The target is the delta subunit of ATP synthase from Lawsonia intracellularis. The site is a mostly helical surface that mixes hydrophobic and charged residues, and the binder is a nanobody. None of these designs has been made or assayed, so all structures and binding effects are predictions.

Target sequence: MIGDIIAQRYAQALFDLGKEQSLHEVELYDTALSQIEELLMTSNELTYFLHAPIFTIYEKQGVLLKLLELIDAAQPIKNFCLLLAEKERLPLLTQIINSFKVLLDNAKNIVHGQLITAITLDEKKQSELLISLEKQTNRKLELLFQVNPDILGGIVLHIGDKVFDASLRTQLECIRNTIKKGETNHAY

Starting nanobody: EVQLVESGGGLVQPGGSLTLSCAASGFTFSPIRMAWYRQAPGKKRELVAGILSARLTGYADSVKGRFTISRDNAKNSVYLQMNSLRAEDTAVYYCAAYQLPIELGGLYDYWGQGTLVTVSS

Structure prediction before any mutation:
């Protein structure tokens, strides 16, 4: 999509600007962008106002500046949002925010996923497992913990499109298939 | 006609609690931001707490940890839960709302008449 390419360019430019200072500066930008995104999701009137061509660029910039001051946004974020208004790119704002979050996640080496266990783990055990998995993968993990007794034991880890299944159920299935292969394969 | 009506003020002992309510009417759409301000005698009106959404709230340093702002968009109402009240919290408390009238292209602020909170022994 052409809009996705344009949004990625704006997100990259803001990311590079923050990265020149520090990763912490980029995180501050992400915080401000997330606050703006929440405002857009909770106010249809604001979303309509920023998208509608009937309002002038100056009117949109005035409202944006006021709102950004209310959330105490850093000056680079104010300048960025005013630029988007000037270039008539405000309809892309949500796509820009999403692209920016991806850039930040990649820079932090954060991986999102789901961890399935056979039994409920208390918070201490969850934290210990998370630390161990982060050490083994050499990545920062944000995991949703779920319980599925049908795996019988062990864990199933979903990260992006990848599945790491170390469940007892799967291990038993592998043993069964190995026995079947040996039983049916008599040729060398 | 836009109206903001505060309620819940009164006399309370130090360490006590009060809940202020502000009912907004006459808005075509929910206000973008609602807030509580207060004015003690001889002092300037000051922001106490503001809310744009359930997760986007701000508090004055003097009330942080003791006061909680919340909002019910279905009722166009904003609330201020005041705990651990102190004598210095004595003031007239005003509800404020910021609206985006789409036809006019700007942010407009509206104010209530205020409700008195007195904290004394």
């Amino acid at each position: 999509m052409i809009g996705d390419i344009i949004a990625q360019r704006y997100a990259q430019a803001l990311f590079d600007l923050g990265k020149e200072q520090s990763l912490h500066e980029v995180e501050l930008y992400d915080t401000a962008l997330s606050q703006i995104e929440e405002l857009l999701m909770t106010s249809n009137e604001l979303t309509y106002f920023l998208h509608a061509p009937i309002f002038t660029i100056y009117e949109k910039q005035g409202v944006l500046l006021k709102l950004l001051e209310l959330i105490d946004a850093a000056q680079p974020i104010k300048n960025f949002c005013l630029l988007l208004a000037e270039k008539e790119r405000l309809p892309l704002l949500t796509q820009i925010i999403n692209s920016f979050k991806v850039l930040l996640d990649n820079a932090k080496n954060i991986v999102h996923g789901q961890l399935i266990t056979a039994i409920t783990l208390d918070e201490k055990k969850q934290s210990e497992l998370l630390i161990s998995l982060e050490k083994q993968t050499n990545r920062k993990l944000e995991l949703l913990f779920q319980v599925n007794p049908d795996i019988l034991g062990g864990i199933v880890l979903h990260i992006g499109d990848k599945v790491f299944d170390a469940s007892l159920r799967t291990q038993l299935e592998c043993i069964r298939n190995t026995i079947k292969k040996g039983e049916t394969n008599h040729a060398y | 006609e836009v109206q903001l009506v505060e309620s819940g003020g009164g006399l309370v002992q130090p360490g006590g609690s009060l809940t202020l309510s502000c009912a907004a009417s006459g808005f075509t759409f929910s206000p973008i931001r609602m807030a509580w301000y207060r004015q003690a005698p001889g002092k300037k009106r000051e922001l106490v707490a503001g809310i744009l959404s359930a997760r986007l709230t701000g508090y004055a340093d003097s009330v942080k940890g003791r006061f909680t702002i919340s909002r019910d968009n279905a009722k166009n109402s904003v609330y201020l839960q005041m705990n651990s009240l102190r004598a210095e919290d004595t003031a007239v408390y005003y509800c404020a709302a910021y609206q985006l009238p789409i036809e006019l292209g700007g942010l407009y602020d509206y104010w209530g008449q205020g409700t008195l909170v007195t904290v004394s022994s």

Residues are numbered sequentially along each chain, not by an antibody scheme.

## Variant 1

The Leu56Ile and Gly58Lys substitutions seem to help predicted binding, and this variant becomes the current lead. The starting nanobody has no reliable placement on the target. Now, in CDR2, Ile56 rests against target Gln35, Glu38 and Leu39, while Lys58 forms a salt bridge with target Asp72. Either substitution or both could anchor the loop.

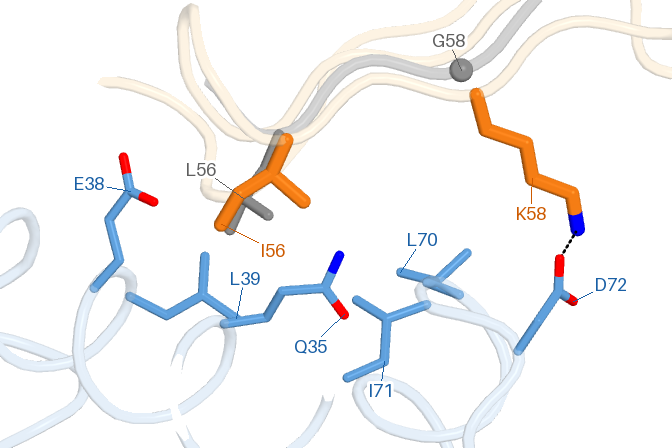
Leu56Ile and Gly58Lys near target Gln35, Glu38, Leu39 and Asp72, with old side chains gray, new ones orange and target residues blue. Here and below, any dashes link polar atoms that lie close in one sampled model; the text goes by what most predictions agree on, which may be fewer bonds.

## Variant 2

Once Ile32Asn and Tyr98Glu are introduced, the nanobody is predicted to bind far more weakly. In the current lead, Ile32 (CDR1) grazes target Ser43, Leu46 and Leu67, and Tyr98 (CDR3) lies against target Lys66. The variant cannot be placed with confidence, perhaps because both substitutions remove nonpolar surface.

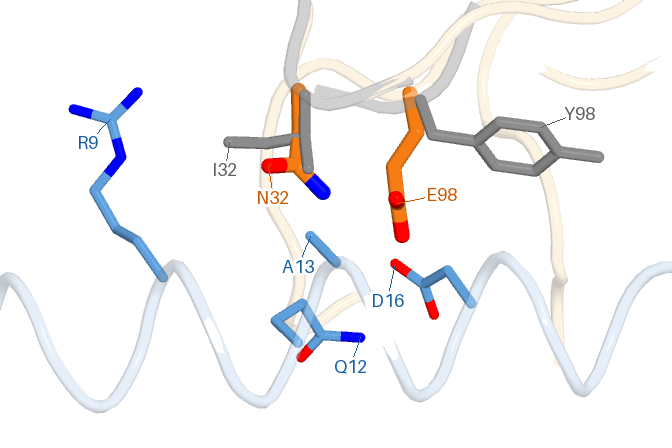
Ile32Asn and Tyr98Glu, with the earlier binder overlaid on the new pose, near target Arg9, Gln12, Ala13 and Asp16.

## Variant 3

For Ile32Leu, Leu52Val and Leu100Ile, the predicted consequence for complex formation is a large loss. Besides the light contacts of Ile32, the current lead sets Leu52 (CDR2) against target Leu39, and Leu100 (CDR3) against target Leu46 and Phe49. No dependable pose remains although all three positions stay hydrophobic, suggesting that shape matters.

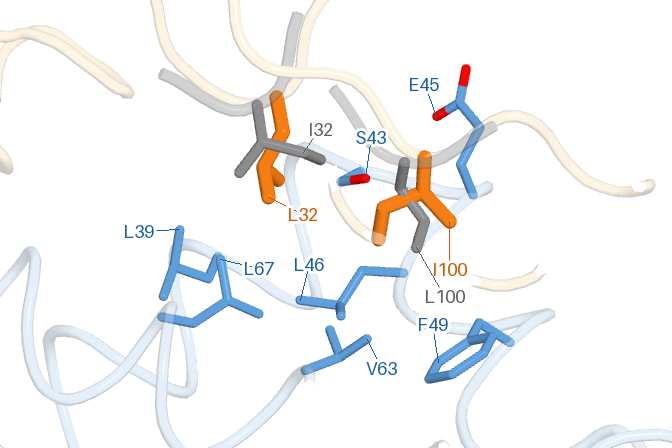
Leu100Ile and Ile32Leu with target Ser43, Leu46, Phe49 and Leu67.

## Variant 4

Arg55Asp with Tyr98Phe seems to hurt modelled binding. Arg55 (CDR2) of the current lead forms a salt bridge with target Glu38, which aspartate would plausibly repel. Tyr98, beside target Lys66, also loses its hydroxyl, and the uncertain pose leaves the two effects unresolved.

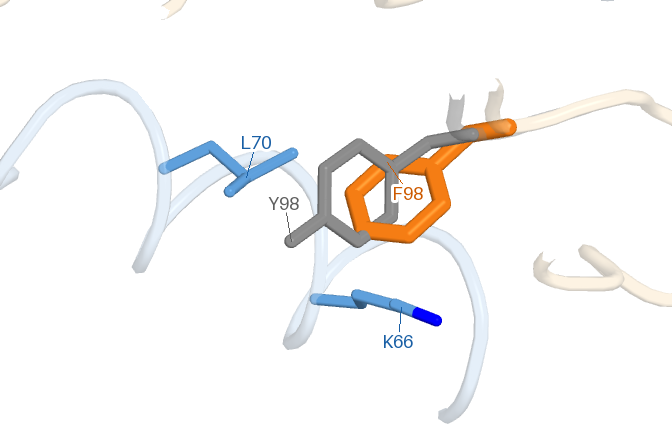
Tyr98Phe with target Lys66 and Leu70.

## Variant 5

With Phe29Arg, Ile102Met and Gly106Trp in place, the nanobody is expected to be a weaker binder. In the current lead, Phe29 (CDR1) meets target Glu45. In CDR3, Ile102 meets target Tyr48 and Phe55, and Gly106 brushes target Phe49 and Val63. Tryptophan may not fit where glycine sits, but there is no trustworthy pose to confirm this.

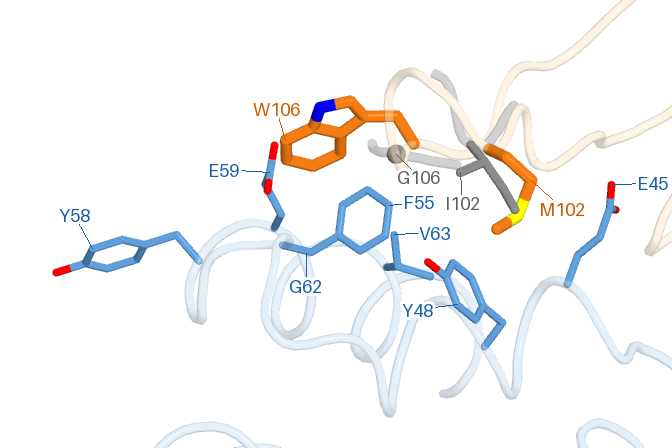
Ile102Met and Gly106Trp with target Tyr48, Phe55, Glu59 and Val63.

## Variant 6

Leu100Ile, Ile102Leu and Leu107Ala bring a large computed loss in complex formation. The original CDR3 side chains cover target Leu46 and Phe49, Tyr48 and Phe55, and Lys66 and Leu67, respectively. Reshaping two and shortening the third probably disrupts this packing, and the binding mode becomes uncertain.

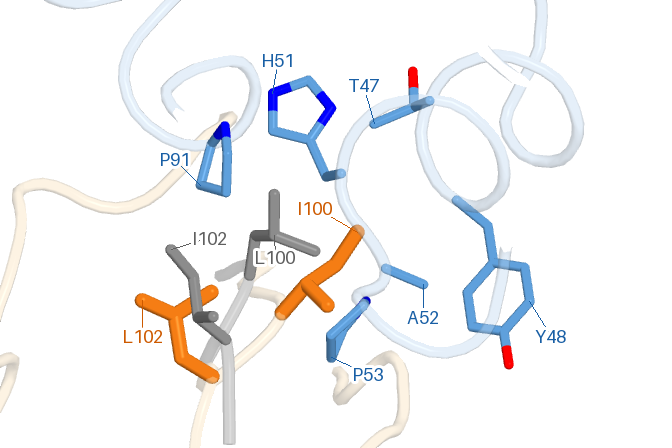
Leu100Ile and Ile102Leu, with the earlier binder overlaid on the new pose, near target Tyr48, His51 and Pro53.

## Variant 7

The Leu100Ile substitution alone seems to hurt predicted binding. Leucine contacts target Leu46 and Phe49, whereas isoleucine yields no reliable pose. Branching nearer the backbone may fit this patch poorly, which could contribute to the losses in variants 3 and 6.

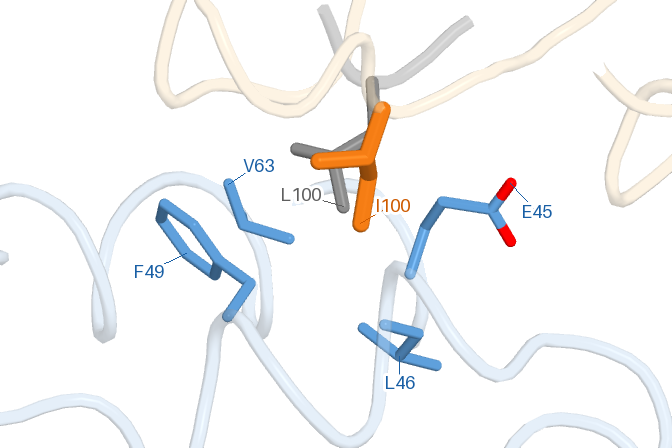
Leu100Ile with target Glu45, Leu46, Phe49 and Val63.

## Variant 8

Once Ile56Lys is introduced, predicted binding weakens, and variant 1 remains the current lead. The packing of Ile56 against target Gln35, Glu38 and Leu39 gives way to an uncertain placement. Despite the nearby glutamate, a compact hydrophobic side chain appears to suit this spot better than a flexible, positive one.

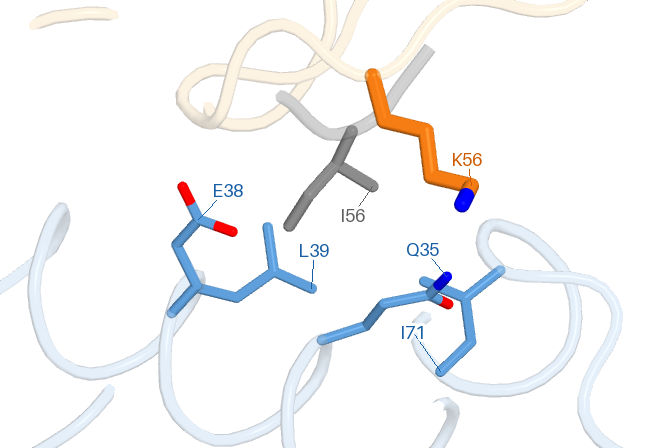
Ile56Lys with target Gln35, Glu38, Leu39 and Ile71.

## Variant 9

For Ile32Leu, Pro101Asp and Ile102Phe, the predicted consequence is a large gain, and all three enter the current lead. Leu32 turns a glancing contact with target Leu46 into packing. Phe102 keeps target Tyr48 and Phe55 and adds Glu45 and Phe49, plausibly because its ring suits this aromatic cluster. Position 101 makes no persistent contact before or after.

Elsewhere, Leu52 reaches target Leu70, Leu100 reaches target Val63, and Leu107 gains a backbone hydrogen bond to target Lys66, which Tyr98 no longer touches. No single substitution can be credited.

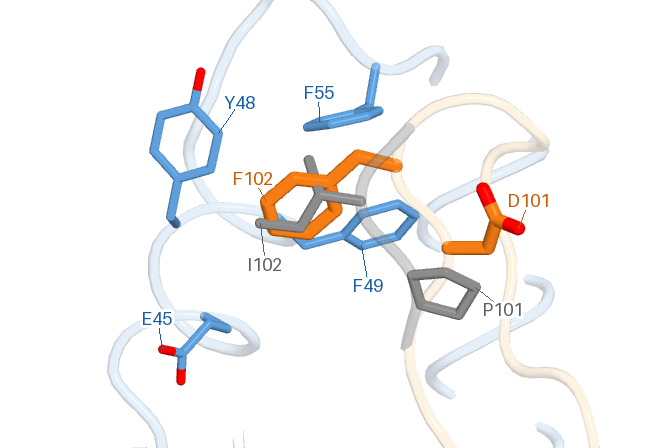
Ile102Phe and Pro101Asp with target Glu45, Tyr48, Phe49 and Phe55.

## Variant 10

Phe29His, Arg55Tyr and Leu107Arg seem to hurt modelled binding severely. In the current lead, Phe29 contacts target Glu45, Arg55 pairs with target Glu38, and Leu107 covers target Val63, Lys66 and Leu67. The variant has no convincing pose. A positive charge at position 107, facing hydrophobic residues and a lysine, is one possible cause, and the lost salt bridge is another.

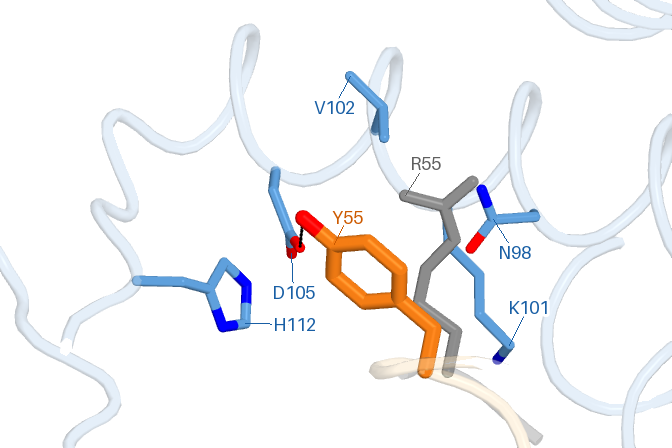
Arg55Tyr, with the earlier binder overlaid on the new pose, near target Asn98, Lys101, Val102 and Asp105.

## Variant 11

Once Phe29Tyr, Ser30Arg and Ser53Thr are introduced, the nanobody is predicted to bind more tightly and becomes the current lead. Tyr29 preserves the contact with target Glu45. Arg30 (CDR1) hydrogen-bonds to the backbone of target Thr42, whereas serine has no stable partner. Thr53 (CDR2) retains the hydrogen bond to target Glu38 and adds packing against it, presumably through its extra methyl group. Their separate contributions are unknown.

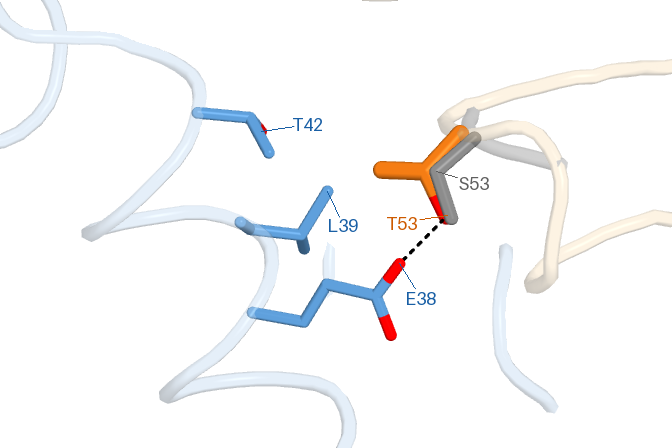
Ser53Thr with target Glu38, Leu39 and Thr42.

## Variant 12

Tyr98Leu brings a computed gain in complex formation and is carried forward. Tyr98 by now lies against target Leu70, while leucine contacts target Lys66, perhaps along its aliphatic stem. Leu100 also loses contact with target Leu46, so the contacts alone do not clearly explain the gain.

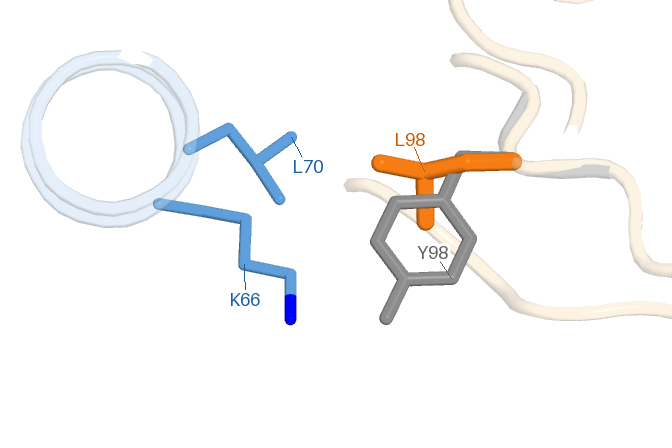
Tyr98Leu with target Lys66 and Leu70.

## Variant 13

Leu52Val, Glu103Asp and Leu107Ala seem to hurt predicted binding. Val52 still meets target Leu39 and Leu70, and position 103 (CDR3) has no lasting contact either way. Ala107 makes a backbone hydrogen bond to target Lys66 but gives up packing against Val63, Lys66 and Leu67, a plausible source of the loss.

Other contacts shift too. Ile56 gains target Ile71 and Leu100 regains target Leu46, while Leu32 leaves Leu46, and Arg55 and Ile56 stop packing against target Glu38.

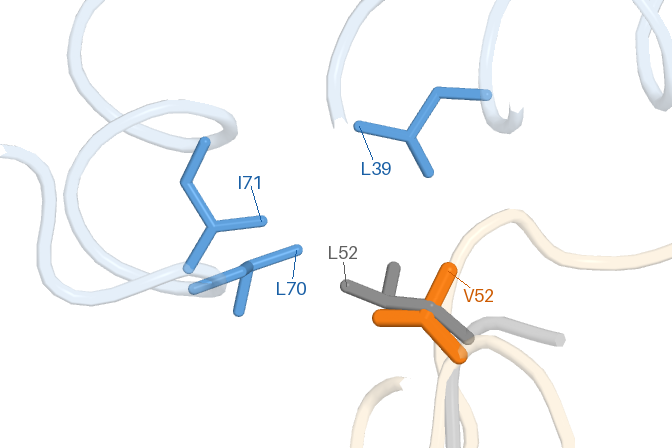
Leu52Val with target Leu39, Leu70 and Ile71.

## Variant 14

With Leu52Phe, Arg55Tyr and Leu100Phe introduced, the nanobody is expected to bind more weakly. Phe52 adds target Leu67 and Ile71, Tyr55 stays against target Glu38, and Phe100 adds target Leu46 and Val63. However, Leu32 loses target Leu46 and Leu98 loses target Lys66. The larger rings may gain their contacts by displacing neighbors.

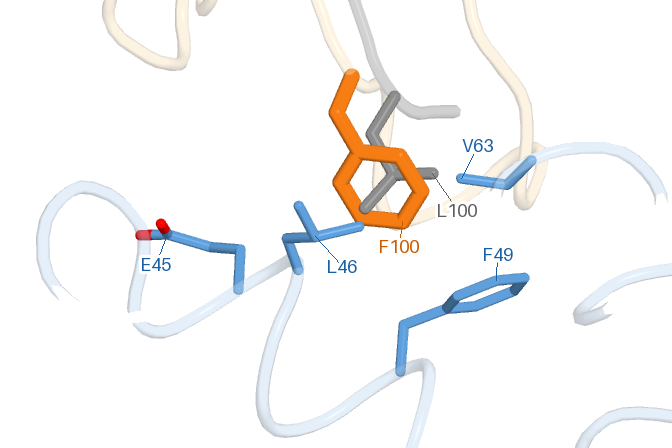
Leu100Phe with target Glu45, Leu46, Phe49 and Val63.

## Final design and target preferences

Variant 12 is the best design overall, with a confidently modelled interface and far better predicted binding than the start. It carries Phe29Tyr, Ser30Arg, Ile32Leu, Ser53Thr, Leu56Ile, Gly58Lys, Tyr98Leu, Pro101Asp and Ile102Phe.

Final sequence: EVQLVESGGGLVQPGGSLTLSCAASGFTYRPLRMAWYRQAPGKKRELVAGILTARITKYADSVKGRFTISRDNAKNSVYLQMNSLRAEDTAVYYCAALQLDFELGGLYDYWGQGTLVTVSS

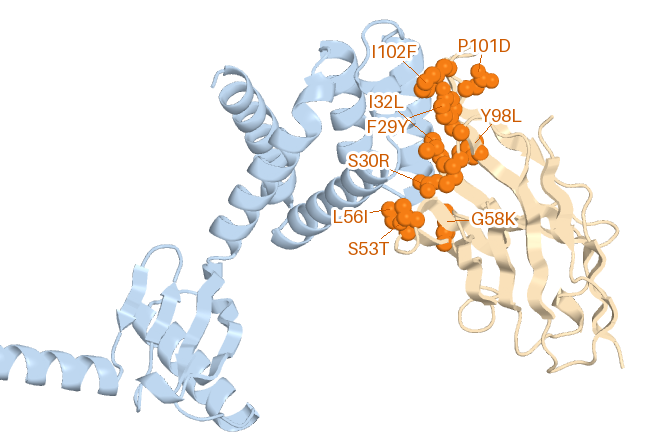
The final complex, with the target pale blue, the binder pale orange and side chains that differ from the start as orange spheres.

The predictions favor a closely fitted hydrophobic center. In CDR3, this means an aromatic ring at 102 against target Tyr48, Phe49 and Phe55, leucine at 100 against target Glu45 and Phe49, and leucines at 98 and 107 around target Lys66. Binder Leu32, Leu52 and Ile56 extend the packing over target Leu46, Leu70 and Leu39.

Around this center, the favored residues are more polar. Binder Lys58 pairs with target Asp72, Thr53 and Arg55 engage target Glu38, Tyr29 meets target Glu45, and Arg33 rests on target Leu70.

Single substitutions argue against isoleucine at binder position 100 and lysine at 56. Less directly, combined substitutions disfavor alanine or arginine at 107, aspartate or tyrosine at 55, asparagine at 32 with glutamate at 98, and bulky rings at 52, 100 or 106. In these models, fit appears to matter more than added bulk.